Mutational analysis of a nanobody designed against a Veillonella ribosomal L7Ae/L30e/S12e/Gadd45 family protein

The target was a ribosomal L7Ae/L30e/S12e/Gadd45 family protein from Veillonella: MNEDKILNLLGLAQRAGKVISGDFIVEKAIKRKEPKLVLLAGDCAANNEKKYTQLAETHQIPFHSIANKEALGTAIGKEVRVVVAVLDDGFAKAILKEIDR

The starting nanobody, numbered sequentially along its chain, was: QVQLQESGGGLVQAGGSLRLSCAASGNVSPKSPMGWYRQAPGKERELVAGITGGGYAKYADSVKGRFTISRDNAKNTVYLQMNSLKPEDTAVYYCAVYRPGVFGRVENVKYWGQGTQVTVSS

Computed backbone of the complex, before any changes:
């Protein structure tokens, strides 16, 4: 699986200043159509999945569920994270390509 | 390679029920969104229902409250429970597996099933 490569790309995007994370921050960014990709932890609660899937669909932002809360947080040098958003088109496309492999 | 096998179609009276199944074989992630489309003669293929790997579902307005999509990730199988069937539901129903992207867009369908006929008589 390319999950490790995806998490490494996410870490690179974070170091480049192109990642935001956290429930409130990501929700506000989606409403402003700023993210190029939203990633949700695969072990998040059903209400979180419903919330972010609906938000991403409404605002026509690419969305995918990957990894888990601990792995997402670790990839960007932070605590447990339910949701992260990639703000850069280049990083988003690279990550989507790896998910599609 | 990935293959999608639909089953459960057939002839049913208006007001009746059918349950469609679609088993995905091959290298399909349990995280991949899946869905059901339908195509009536002379019409374009349209989304009926979609479901994410985590179970979030969406429906076409014409089937809300009557149809339920669900999935069994251990079996890589998606289901469509169709209740209160109407003649207008008559179509070939196609299973779909999506590549990552905006959820439910037909252009993001990576794999299609061969289709199963559903015929609803009045």
């Amino acid at each position: 699986m390319n999950e490790d490569k995806i998490l490494n790309l996410l870490g690179l995007a974070q170091r480049a200043g192109k990642v935001i994370s956290g429930d409130f921050i990501v929700e506000k960014a989606i409403k402003r159509k700023e993210p190029k990709l939203v990633l949700l932890a695969g072990d998040c609660a059903a209400n979180n999945e419903k919330k972010y899937t609906q938000l991403a669909e409404t605002h026509q932002i690419p969305f995918h569920s990957i990894a888990n809360k601990e792995a997402l947080g670790t990839a960007i040098g932070k605590e447990v994270r339910v949701v992260v958003a990639v703000l850069d088109d280049g990083f988003a496309k690279a990550i989507l390509k790896e998910i599609d492999r | 390679q990935v293959q999608l096998q639909e089953s459960g179609g057939g002839l049913v009276q208006a007001g009746g029920s059918l349950r469609l199944s679609c088993a995905a074989s091959g290298n399909v992630s349990p995280k991949s969104p899946m869905g059901w489309y339908r195509q009536a003669p002379g019409k374009e293929r349209e989304l009926v229902a979609g479901i994410t790997g985590g179970g979030y579902a969406k429906y076409a307005d014409s089937v809300k409250g009557r149809f339920t999509i669900s999935r069994d990730n251990a079996k890589n199988t998606v289901y469509l429970q169709m209740n209160s069937l109407k003649p207008e539901d008559t179509a070939v129903y196609y299973c779909a597996v999506y590549r990552p992207g905006v959820f439910g867009r037909v252009e993001n369908v990576k794999y299609w099933g061969q289709g199963t006929q559903v015929t609803v008589s009045s």

All structures and outcomes were computed, so statements about binding describe the quality of a predicted interface and rest on no experiment.

The first mutant, p.Arg99Leu in CDR3, was predicted to weaken binding greatly relative to the starting design, which served as the initial baseline. Binder Arg99 had formed a salt bridge with target Asp100, and with leucine the nanobody could not be placed reliably on the target. The loss of that charge pair was the likely cause.

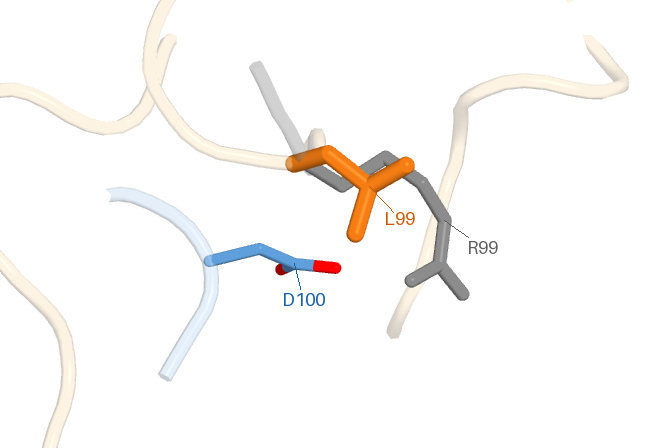
Mutation p.Arg99Leu is overlaid on the baseline pose near target Asp100, with the old side chain in gray, the new one in orange and the target in blue. Each close-up shows one of several predicted models, with close polar atoms joined by dashes; a bond that most other predictions lack is treated as absent in the text.

Combining p.Lys31Thr in CDR1 with p.Gly101Ser in CDR3 was computed to be highly unfavorable. Binder Lys31 had only grazed target Gly42, His64 and Ser65, while Gly101 had shared a main-chain hydrogen bond with target Phe63. No dependable binding mode emerged. Serine may have disturbed a backbone geometry that suited glycine, but the two effects could not be separated.

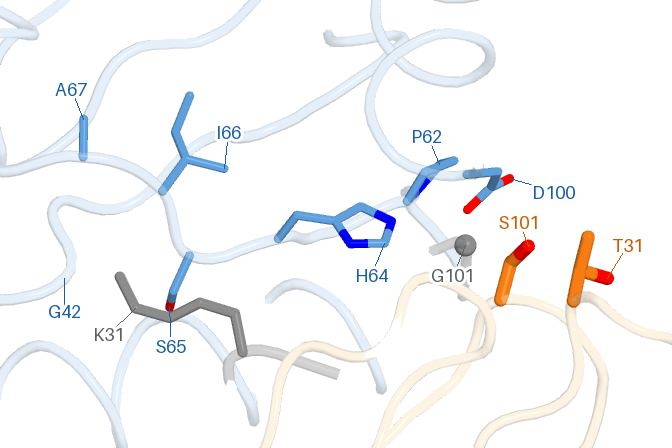
Mutations p.Lys31Thr and p.Gly101Ser are shown with target residues including Gly42, Pro62, His64 and Ser65.

With p.Arg99Asp, the modelled interface deteriorated sharply. The salt bridge partner of target Asp100 became a like charge, and the nanobody's position was uncertain. Together with the leucine result, this suggested a need for positive charge at binder position 99.

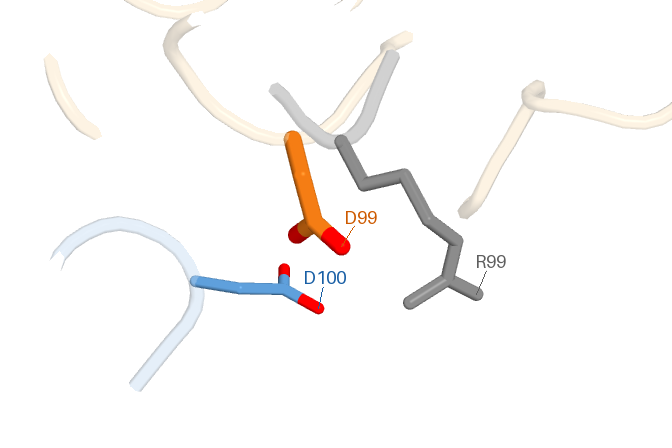
Mutation p.Arg99Asp is overlaid on the baseline pose beside target Asp100.

The pairing of p.Tyr56Val in CDR2 and p.Phe103Tyr in CDR3 was predicted to weaken binding severely. Binder Tyr56 had rested on the target helix at Lys50, Thr53 and Gln54, and Phe103 had lightly touched target Thr53 and Glu57. The mutant gave no reliable complex. Valine's shorter reach, the added hydroxyl at position 103, or both could have been responsible.

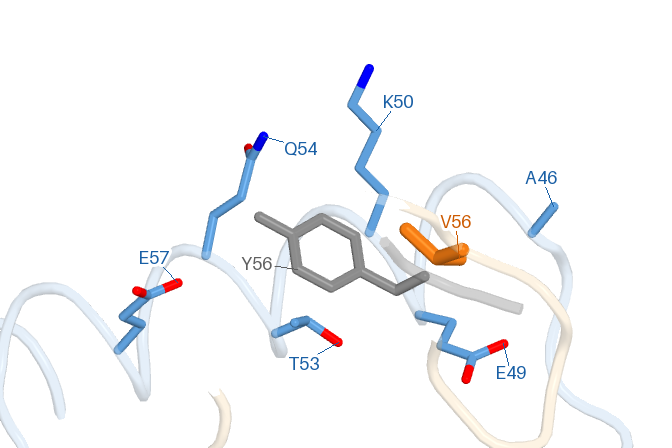
Mutation p.Tyr56Val is shown with target residues including Lys50, Thr53, Gln54 and Glu57.

A mutant carrying p.Lys31Tyr and p.Phe103Leu was computed to be strongly unfavorable. Both original side chains had made only marginal contact with the target, and the mutant had no well-defined placement, so the contacts did not explain the result.

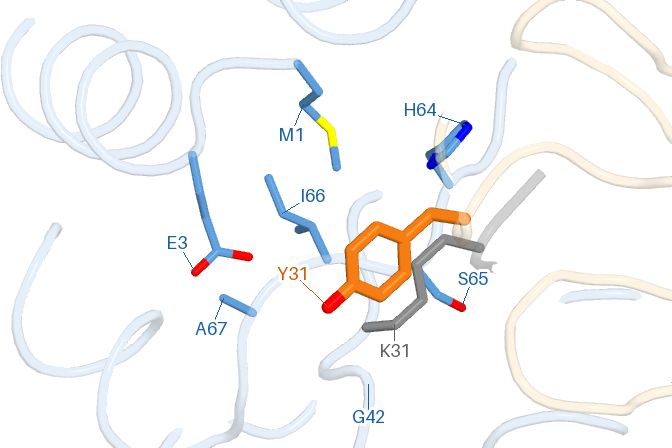
Mutation p.Lys31Tyr from the double mutant is shown with target residues including Gly42, His64 and Ser65.

On its own, p.Lys31Tyr was predicted to strengthen binding, and this mutant became the baseline. Where lysine had skimmed the surface, tyrosine packed against target Gly42 and Ser65, probably because its ring offered a broader, more rigid face. This implicated p.Phe103Leu in the preceding result and suggested that binder Phe103 mattered more than its light contacts implied.

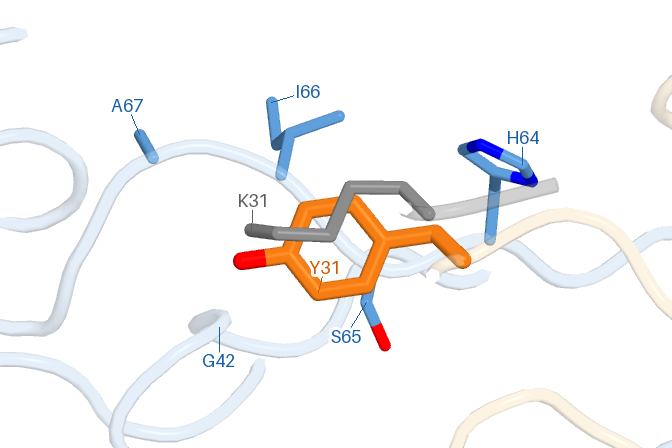
Mutation p.Lys31Tyr is shown with target Gly42 and His64 to Ala67.

Introducing p.Tyr56Asn in CDR2 with p.Val102Met in CDR3 made the modelled interface deteriorate greatly. In the baseline, Tyr56 lay against target Thr53 and Gln54, and Val102 against target Gln60, Ile61 and Pro62. The mutant could not be positioned with any certainty. A small polar residue and a longer flexible one may each have disrupted packing, but neither could be singled out.

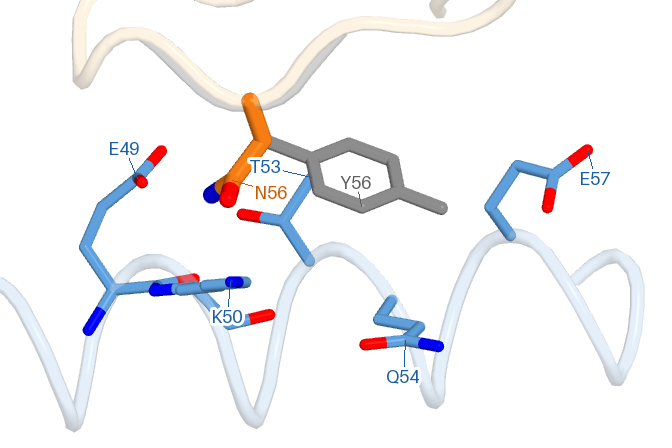
Mutation p.Tyr56Asn is overlaid on the baseline pose with target Glu49, Lys50, Thr53, Gln54 and Glu57.

The CDR1 mutation p.Pro33Phe was computed to be favorable and joined Tyr31 in the baseline. Proline had made no consistent contact with the target, whereas phenylalanine reached Phe63 on the target strand. The gain plausibly came from this added packing between aromatic residues.

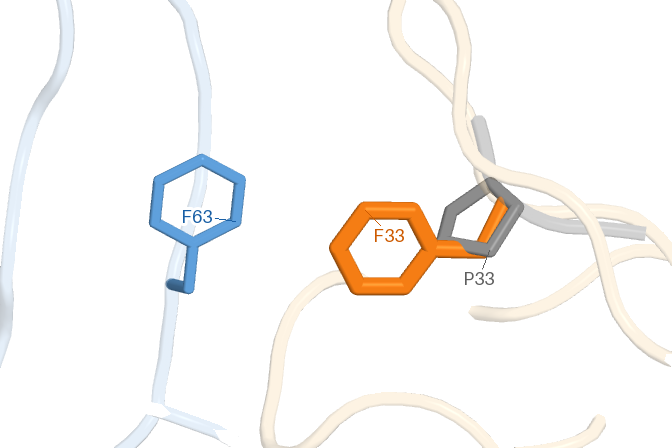
Mutation p.Pro33Phe is shown with target Phe63.

In CDR3, p.Val102Arg was predicted to weaken binding substantially. Valine had fitted against target Gln60, Ile61 and Pro62, but arginine kept only the Pro62 contact, and binder Arg105 lost its hydrogen bond to target Gln60. This target loop appeared to suit a compact nonpolar side chain better than a long charged one.

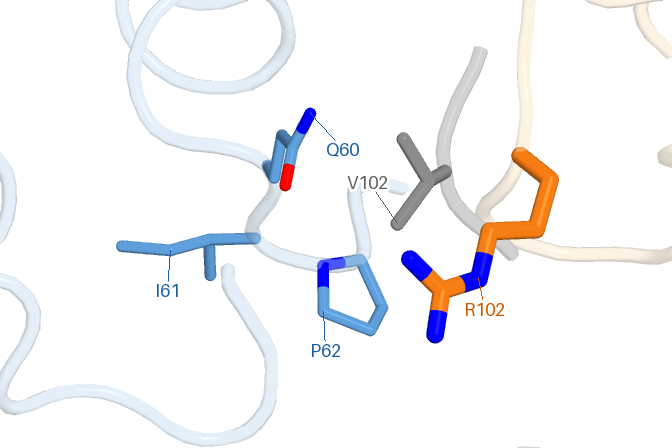
Mutation p.Val102Arg is shown with target Gln60, Ile61 and Pro62.

The modelled interface deteriorated with p.Tyr56Gly. Tyrosine's packing against target Lys50, Thr53 and Gln54 gave way to a faint contact with Glu49. Without a side chain, binder position 56 presumably could no longer cover this face of the helix.

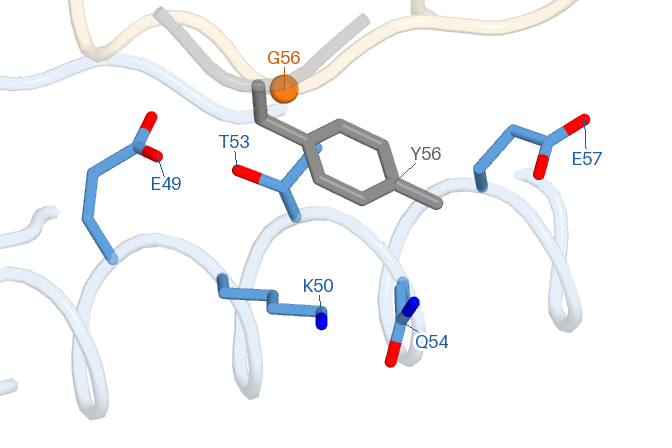
Mutation p.Tyr56Gly is shown with target Glu49, Lys50, Thr53, Gln54 and Glu57.

At the same position, p.Tyr56Phe was computed to be roughly neutral, and tyrosine was retained. Phenylalanine covered target Lys50, Thr53 and Gln54 just as tyrosine had. Read alongside the glycine mutant, this suggested that the ring mattered more than the hydroxyl, a view also compatible with the valine and asparagine double mutants.

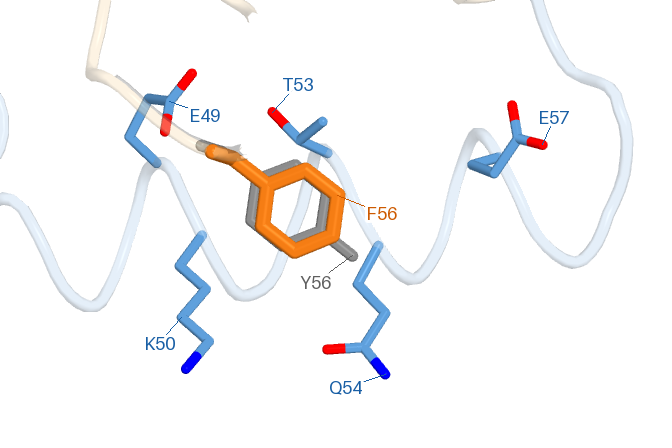
Mutation p.Tyr56Phe is shown with target Glu49, Lys50, Thr53, Gln54 and Glu57.

Predicted binding was essentially unchanged by p.Arg105Lys in CDR3, which was not carried forward. Arginine had both packed against target Gln60 and hydrogen-bonded to it, and lysine preserved the hydrogen bond. Either long, basic donor seemed adequate.

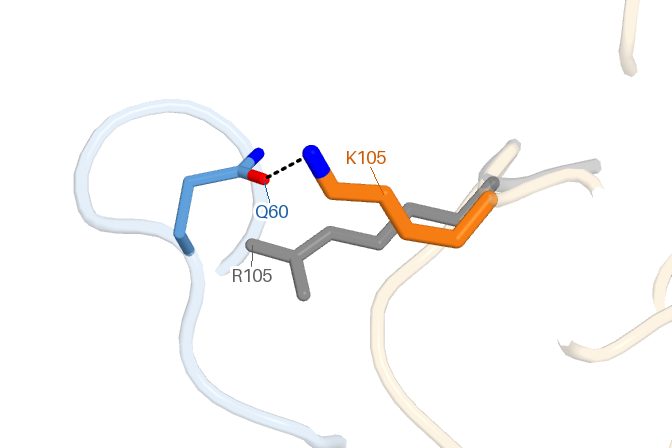
Mutation p.Arg105Lys is shown with target Gln60.

The CDR2 mutation p.Gly54Arg left the quality of the modelled interface about the same and was not adopted. Glycine had only brushed target Glu49 in this baseline. Arginine hydrogen-bonded to the backbone of target Cys44 and packed against Ala46 and Glu49, while the main chain of binder residues 53 and 54 bonded to Glu49. Why these added contacts brought no benefit was unclear.

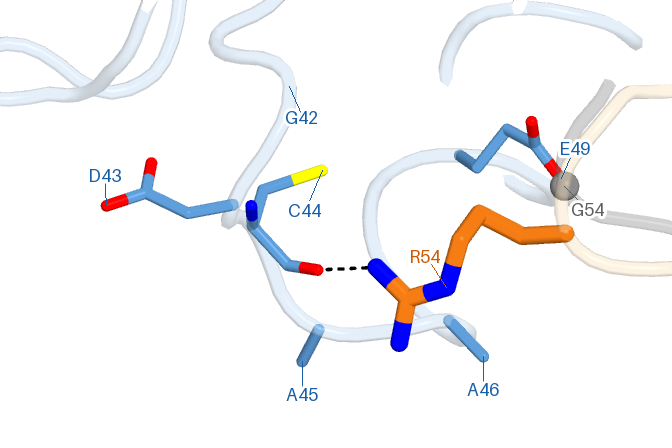
Mutation p.Gly54Arg is shown with target residues including Cys44, Ala46 and Glu49.

Together, p.Ser29Asp in CDR1 and p.Thr52Ser in CDR2 were predicted to strengthen binding, and both entered the baseline. Binder Ser29 had scarcely reached target Met1, whereas aspartate formed a hydrogen bond with target His64. Binder Ser52 kept threonine's hydrogen bond to target Glu49 and added packing against target Thr53, which binder Phe33 now also contacted. A new acceptor for the histidine and a closer fit to the helix may both have helped, but neither mutation was tested alone.

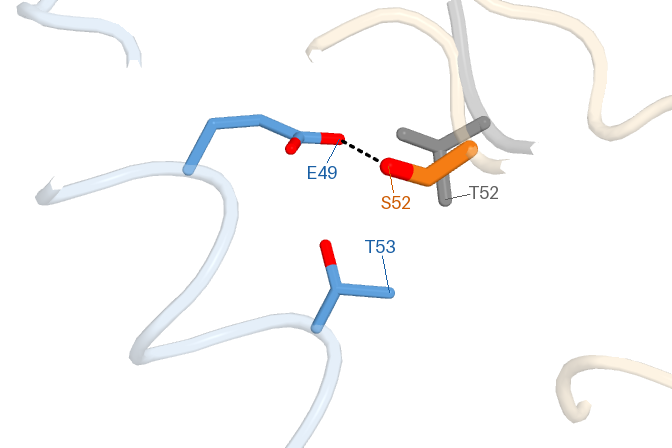
Mutation p.Thr52Ser is shown with target Glu49 and Thr53.

The combination of p.Tyr31Asp and p.Arg105Phe was computed to be very unfavorable. It removed both the ring that lay against target Gly42, His64 and Ser65 and the hydrogen bond donor for target Gln60. No trustworthy arrangement of the complex was obtained, and either loss could have accounted for the result.

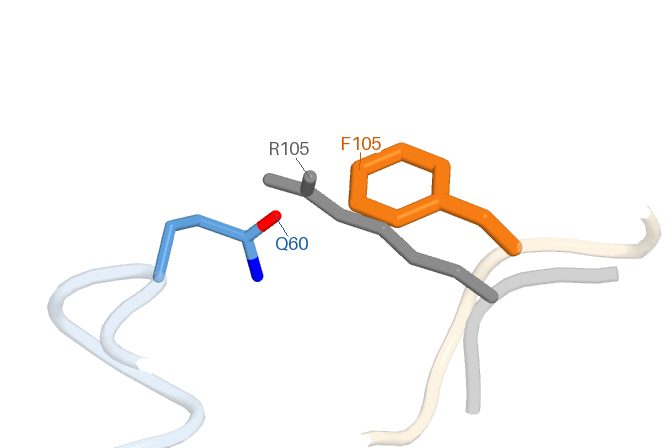
Mutation p.Arg105Phe is overlaid on the baseline pose beside target Gln60.

With p.Ser32Asn in CDR1, the modelled interface deteriorated drastically. Serine had made only glancing contact with target His64, which did little to explain why the mutant lacked a settled binding mode. The larger side chain may have crowded the loop between binder Tyr31 and Phe33.

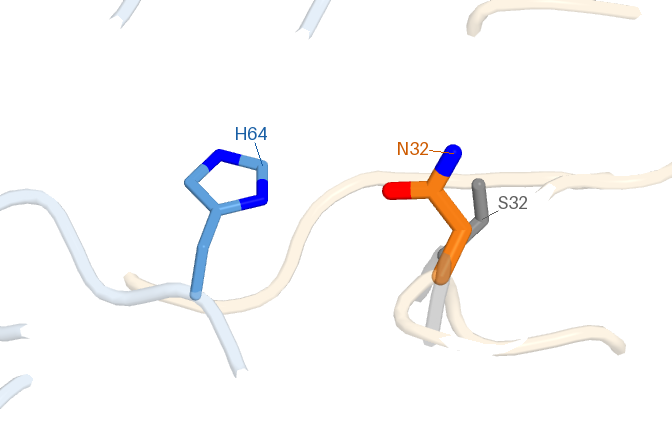
Mutation p.Ser32Asn is shown with target His64.

The mutation p.Asp29Val was predicted to weaken binding greatly. Aspartate's hydrogen bond to target His64 was replaced by valine packing against target Ile99 and Asp100, and binder Pro30 gained contact with target Met1 and a backbone hydrogen bond to His64. Elsewhere, binder Ser52 lost its packing against target Thr53, binder Tyr56 its hydrogen bond to target Glu57, and binder Arg99 its salt bridge with target Asp100. The pattern suggested a shifted interface that gave up more than it gained.

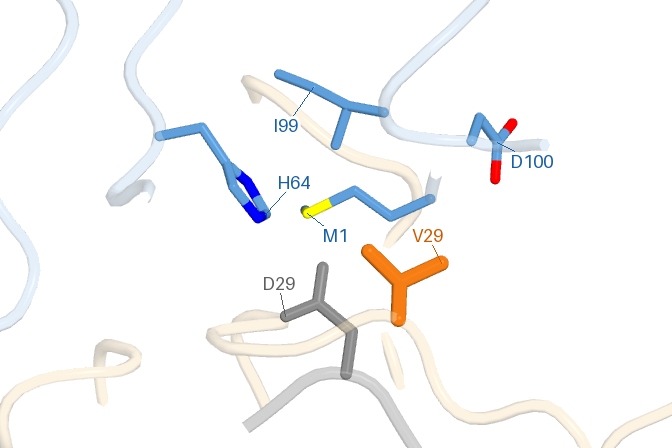
Mutation p.Asp29Val is shown with target Met1, His64, Ile99 and Asp100.

The best design carried p.Ser29Asp, p.Lys31Tyr, p.Pro33Phe and p.Thr52Ser. Its interface was modelled with confidence and was greatly improved over that of the starting nanobody. Its sequence was: QVQLQESGGGLVQAGGSLRLSCAASGNVDPYSFMGWYRQAPGKERELVAGISGGGYAKYADSVKGRFTISRDNAKNTVYLQMNSLKPEDTAVYYCAVYRPGVFGRVENVKYWGQGTQVTVSS

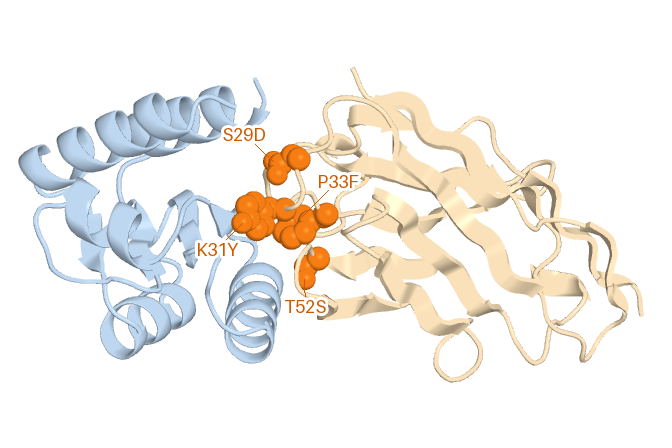
The whole final complex is shown with the target in pale blue, the binder in pale orange and the side chains that differ from the start as orange spheres.

Overall, the predictions favored aromatic side chains at binder positions 31 and 33, against the target strand from Phe63 to Ser65, and an acceptor such as aspartate at position 29 for target His64. Along the target helix from Glu49 to Glu57, they favored tyrosine or phenylalanine at binder position 56, a small hydroxyl-bearing residue at 52 and probably phenylalanine at 103. In CDR3, they also favored arginine at 99 opposite target Asp100, compact valine at 102 against target Gln60 to Pro62, and arginine or lysine at 105 for target Gln60. The final model further included backbone hydrogen bonds from binder Gly54 and Gly101, packing by binder Pro100, and salt bridges from binder Lys58 and Lys110 to target Glu57 and Asp100, respectively, although positions 58, 100 and 110 were never varied. The predictions argued against removing the binder's positive charge at 99 or its ring at 56, and against arginine at 102, asparagine at 32 and valine at 29.